Substitutions in a minibinder against an Aeromicrobium flavin reductase family protein

The target is a flavin reductase family protein from Aeromicrobium. Its site is a patch of strands and adjoining loops, where small hydrophobic side chains lie among polar and charged ones.

Target sequence: MDDVTPASAPPPGAAWLRQAFRLYPSGVAIVTALTPAGPVGLTVSSLASVSAEPPVVSFSVSTATRSAGAILAAGDVAVHVLPVGRAALADAFARSGEPRFTPEQGWVVAADAPPHLPDAVVSLAGTVRQTVPVAGSTLVLVDVVATTIGPPAEPLLHLDRAYRVVGSALDREDLSR

Starting minibinder, 75 residues: MLEGIIRYFIRKVRFLVRNADTRNKRKIMFLIRYMKAEIEYAKARGDSDRAKRLEEEFLRFLQRVLRIFLRRRRR

Folding the sequences together gives this model.
């Protein structure tokens, strides 16, 4: 007796949301801060613009990571939108136990500011405005105080558990279909 | 010299914002630290065009903050 499971039925539990978001593309950024013990950082794929005036962005972090707690405690942060050539850097700041802030990675560490990434597509400097804890994650709102545009580069994308490049732009006439 | 002018305006801004609410003071002071670091990095790389452009942007920002705080004092 063969049962055909409906393809549209969601799987039970939290796994269905994770599976659904494999189909949702994102940008890739690294959030950095400076603490008394040194620089900290972590990769986020949830960066979003919230408001232009006042300028506010948001991202989510898992509270299980030590870097997330340190970033929130520091309060002054930088957010670096990564270019295509920096998939390895994104991976290094996404996994626990990977070396971070090595000389080969090209970070510029200032005495009293979050680390700079000179080849970021854009960097946003800001202060944490508000945090909203949600179970094992925290939504972070940041008041942006400065932006820095890096060298021209295509941004790094993430989709279906893989880093991706930007494809060709669509024609405006294609949008009218 | 642009460096000396910027240093002068930093001092003026720090003085005028010392009694601002804590959040606005924090934002202005962080922006000052961030822009100083960006300018120093550009100079250390020998990118004089970028350093000059950043200095001009920073000076315009400092002047804007100064004007806002001076208007509040006059009222």

All structures and binding changes here are a computational model's predictions, not experimental observations. The binder meets the site mainly with its second helix. Each mutant is made from and compared with the baseline, meaning the best design so far.

The first mutant carries F30A, L31K and E38L on helix 2; predicted affinity rises sharply relative to the starting design. Phe30 lay against target Asp76, Pro114, Ala125, Gly126 and Val145, whereas Ala30 only grazes the surface. Lys31 keeps the leucine's contact with target Val145 and adds a hydrogen bond to its backbone. Leu38 still rests on target His116, but the hydrogen bond to that histidine now comes from binder Tyr34 instead of Glu38. Elsewhere, binder Arg23 and Arg26 lose hydrogen bonds to the backbone of target Val128 and Ala74, and binder Lys27 loses its salt bridge to target Asp143. Removing the bulky ring may let the helix settle better, though no substitution can be credited separately. All three are carried into the new baseline.

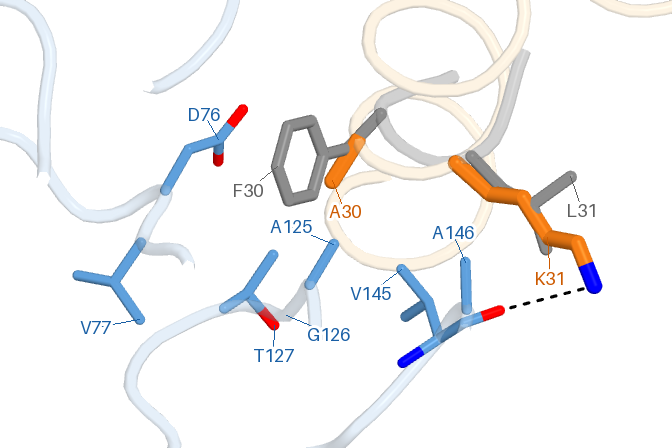
F30A and L31K, with old side chains in gray, new ones in orange, and target residues including Asp76, Ala125 and Val145 in blue. Dashes in these pictures mark polar contacts in a single prediction; some don't hold up in repeat predictions, and the text doesn't count them.

The binder with L38Y, Y41N and R50W is predicted to underperform the baseline by a wide margin. In the baseline, Leu38 sits on target His116, Tyr41 covers target Val108 and Pro118, and Arg50 on helix 3 brushes target Thr148 and Ile149. The mutant cannot be placed reliably, so its contacts are unknown. A small polar asparagine may be a poor cover for valine and proline, and either new ring could crowd the interface.

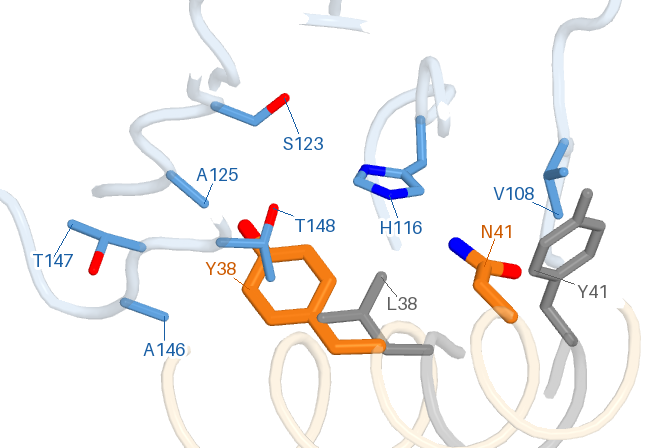
L38Y and Y41N with target Val108, His116 and Thr148.

The short version for R26K, K27Q and K31F: much worse predicted binding. Binder Arg26 hydrogen-bonds to the backbone of target Gly75, Lys27 lies against target Asp143 and Val145, and Lys31 bonds to the Val145 backbone. No dependable bound structure emerges. Phenylalanine cannot supply that last bond, and glutamine removes a positive charge beside an aspartate; either might contribute.

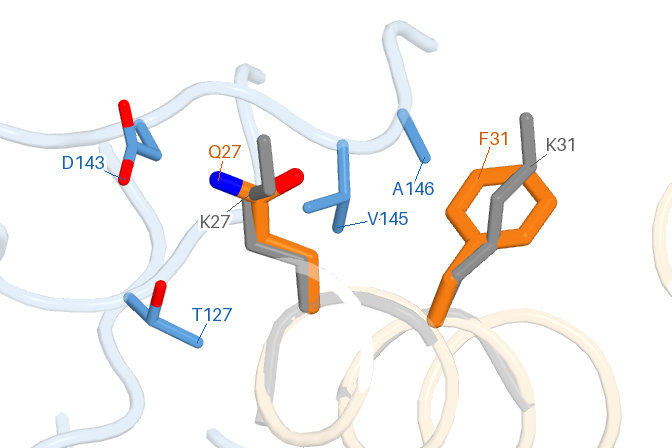
K27Q and K31F laid onto the baseline pose, near target Asp143 and Val145.

Together, K27R, A30P and L38M are expected to strongly disfavor complex formation. Binder Ala30 sits within helix 2, lightly touching target Asp76, Thr127 and Val145, while Lys27 and Leu38 meet target Asp143 and His116, respectively. The new contacts are uncertain. Proline is the natural suspect because it breaks a helix's backbone hydrogen bonding, but it is not tested alone.

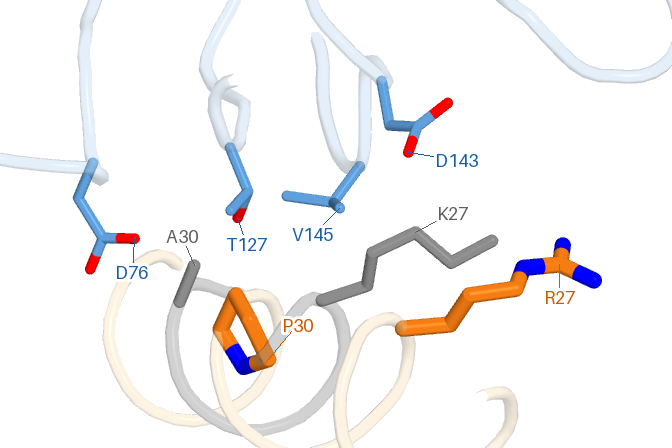
K27R and A30P beside target Asp76, Thr127, Asp143 and Val145.

Taken as a whole, the A30R, R33K and Y41W mutant is modelled to bind far less tightly than the baseline. Binder Arg33 normally forms a salt bridge with target Asp76 and a hydrogen bond to the backbone of target Asp112. With no trustworthy placement for the mutant, the reasons are conjecture: lysine may not span both partners, arginine may be too large at position 30, and tryptophan may fit target Val108 and Pro118 less well than tyrosine.

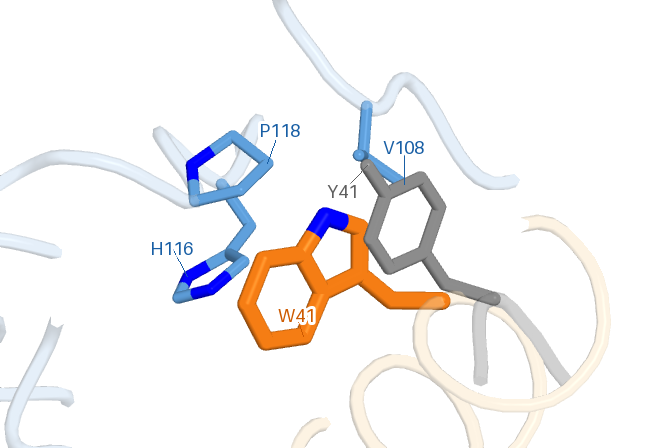
Y41W superposed on the baseline pose, with target Val108, His116 and Pro118.

For the R33I mutant, computed binding deteriorates severely. Its position on the target is unresolved, but this time the loss belongs to a single substitution. Short, branched and uncharged, isoleucine can reproduce neither the salt bridge to target Asp76 nor the hydrogen bond to target Asp112. This acidic part of the site appears to call for a long, positively charged donor.

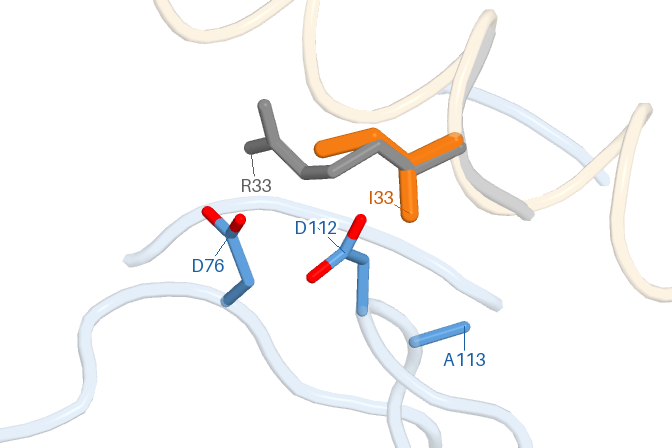
R33I with target Asp76, Asp112 and Ala113.

R26M, Y34Q and Y41I go onto the binder; predicted affinity drops far below the baseline. Binder Tyr34 both hydrogen-bonds to target His116 and lies against it and Ala125. The mutant finds no convincing bound arrangement. Losing the rings at 34 and 41 plausibly strips away broad packing surfaces, and methionine cannot replace the arginine's bond to target Gly75.

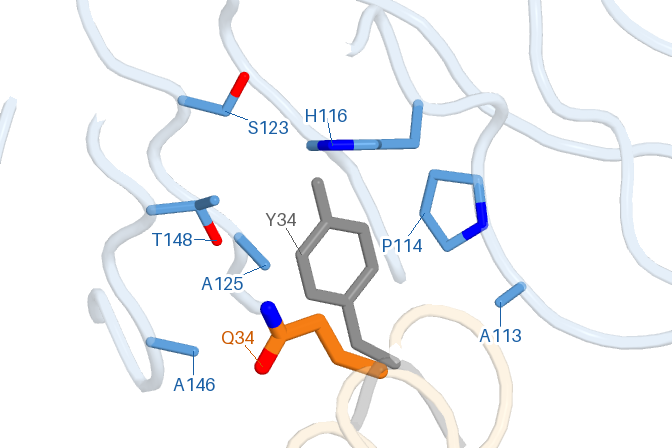
Y34Q laid onto the baseline pose, among target Pro114, His116 and Ala125.

The binder with K27R, Y41H and E55Q underperforms the baseline in the prediction. Arg27 keeps the lysine's packing and gains a salt bridge to target Asp143, but brings its charge close to target Arg129. His41 retains contact with target Val108 and loses Pro118. Position 55, on helix 3, has no lasting target contact before or after. Repulsion and reduced packing may together outweigh the new salt bridge.

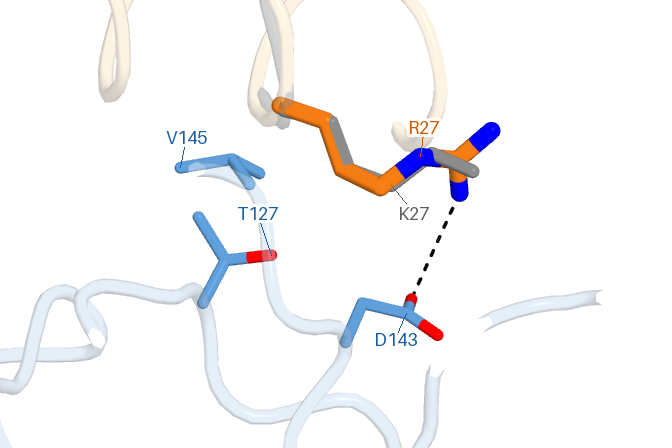
K27R beside target Thr127, Asp143 and Val145.

In brief, for R26Q, Y34S and Y41M: much weaker binding is expected. The original side chains reach target Gly75, His116 and the Val108 and Pro118 pair, respectively; where their replacements sit is unclear. Serine keeps a hydroxyl but lacks tyrosine's reach and flat face. The result again fits a role for the two rings, without separating them from position 26.

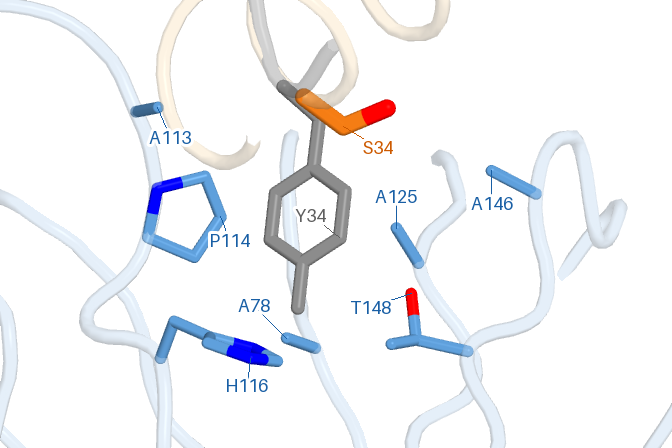
Y34S overlaid on the baseline pose, with target Ala78, His116 and Ala125.

R26H, K31E and Y41M are predicted to weigh heavily against complex formation. The mutant's contacts cannot be read with confidence. Glutamate cannot donate the hydrogen bond that binder Lys31 gives to the backbone of target Val145, and it adds negative charge facing a site with several aspartates. The contacts of binder Arg26 with target Gly75 and binder Tyr41 with target Pro118 may also suffer.

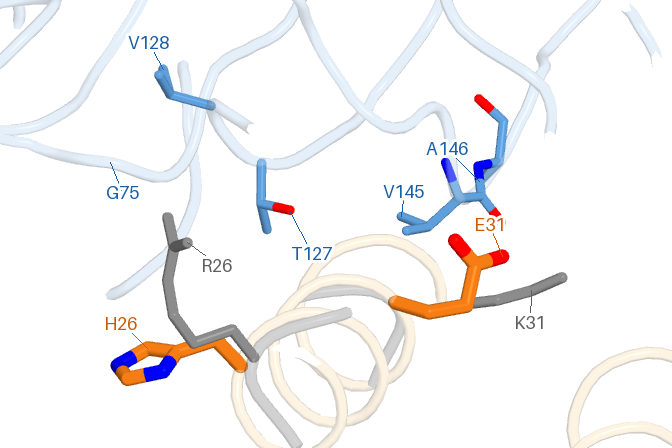
R26H and K31E laid onto the baseline pose, near target Gly75, Thr127 and Val145.

As a set, R23H, R26E and R33K give a binder computed to hold the target much less tightly than the baseline. Binder Arg23 lies near target Arg129, so histidine might ease a repulsion, but no such benefit shows and no reliable complex results. Charge reversal at 26 and the loss of arginine's forked head at 33, both near target Asp76, are plausible causes.

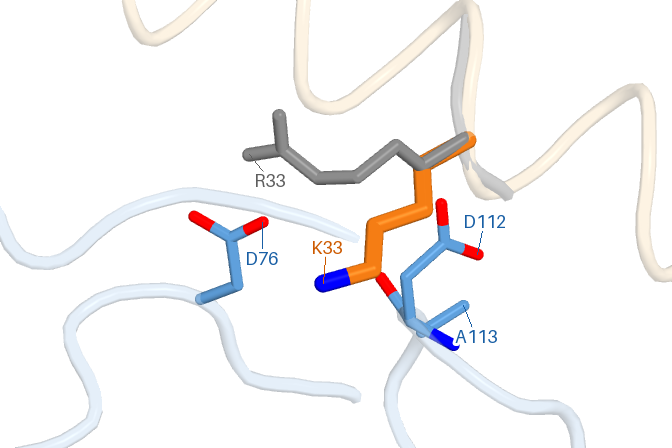
R33K superposed on the baseline pose, with target Asp76, Asp112 and Ala113.

For the D21E mutant, predicted binding stays about the same. This binder loop position makes no steady contact with the target as either aspartate or glutamate, so a slightly longer acid presumably has nothing to gain. The baseline keeps Asp21.

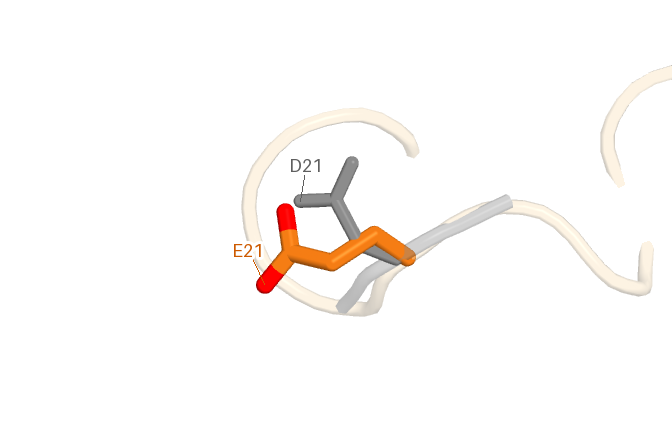
D21E, with no target residue near enough to draw.

Y8E goes onto the binder; modelled affinity roughly matches the baseline. Position 8 is on helix 1, and neither side chain engages the target, which probably explains why so large a chemical change matters so little. The substitution is not kept.

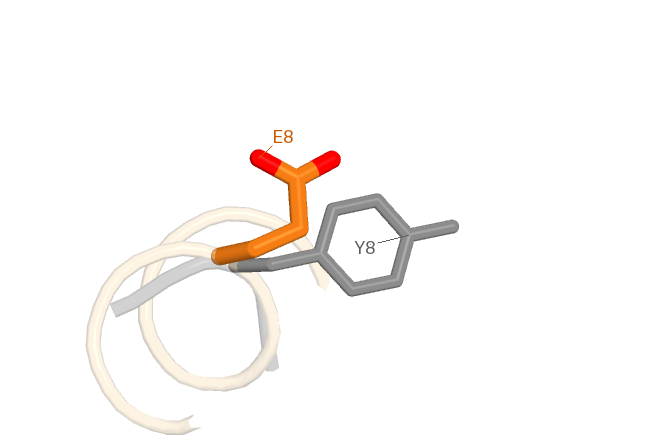
Y8E, with no target residue within drawing range.

The binder with K27F, R33N and Y41L is expected to fall well short of the baseline. Its bound geometry is undetermined. Positive charges disappear from beside target Asp143 and Asp76, and the ring over target Val108 and Pro118 goes too. Given R33I, losing the arginine could be enough, although the other substitutions may add to it.

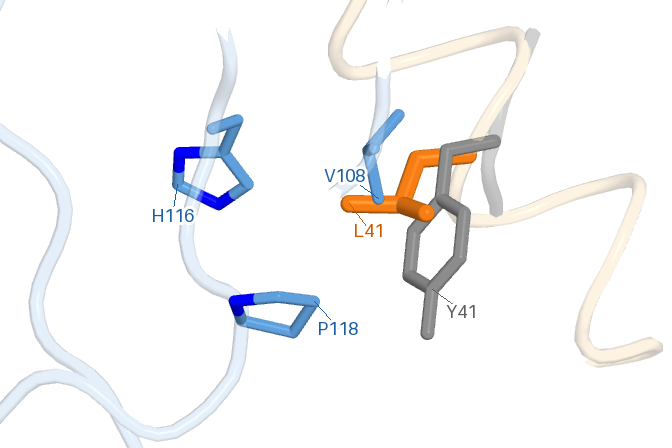
Y41L overlaid on the baseline pose, with target Val108, His116 and Pro118.

The short version for A37M: much better predicted binding. Ala37, on helix 2, only skims target Ala110 and Ala113. Met37 packs against both and extends to target Val108 and His116. Its flexible, nonpolar chain appears to fill a largely hydrophobic space that alanine leaves open. The gain belongs to this substitution alone, and it is carried forward.

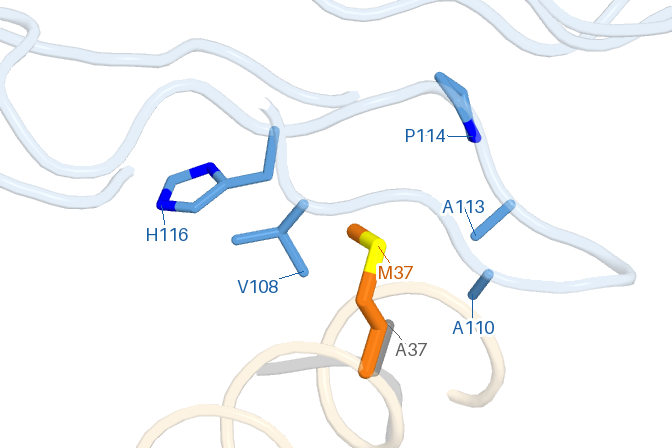
A37M among target Val108, Ala110, Ala113 and His116.

The best design overall combines F30A, L31K, A37M and E38L. It is predicted to bind far better than the start, and its interface is modelled with confidence.

Final sequence: MLEGIIRYFIRKVRFLVRNADTRNKRKIMAKIRYMKMLIEYAKARGDSDRAKRLEEEFLRFLQRVLRIFLRRRRR

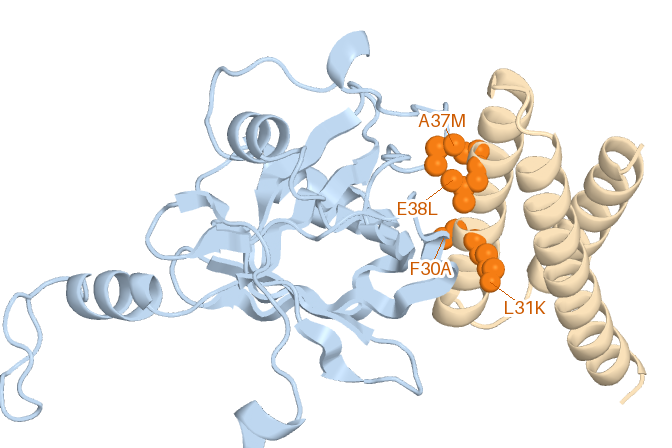
The whole final complex, with the target in pale blue, the binder in pale orange, and side chains that differ from the start as orange spheres.

The predictions favor a helix that offers this target hydrophobic packing at one end and positively charged side chains toward the other. The clearest evidence is for methionine at binder position 37, against target Val108, Ala110, Ala113 and His116, and arginine at 33, paired with target Asp76.

Support for the rest comes from contacts and grouped substitutions. It points to tyrosine at 34 and leucine at 38 around target His116, tyrosine at 41 over target Val108 and Pro118, a small helix-friendly residue at 30, and lysines at 27 and 31 by target Asp143 and Val145. Binder Arg50 adds a hydrogen bond to the backbone of target Ile149. The role of binder Arg26 is unsettled, since it never changes alone and is not among the final contacts.

The predictions argue against removing binder Arg33 and, less directly, against replacing the interface tyrosines, putting proline or bulk at 30, placing acids at 26 or 31, or bringing more positive charge near target Arg129. The substitutions at 8 and 21, outside the interface, offer no predicted gain.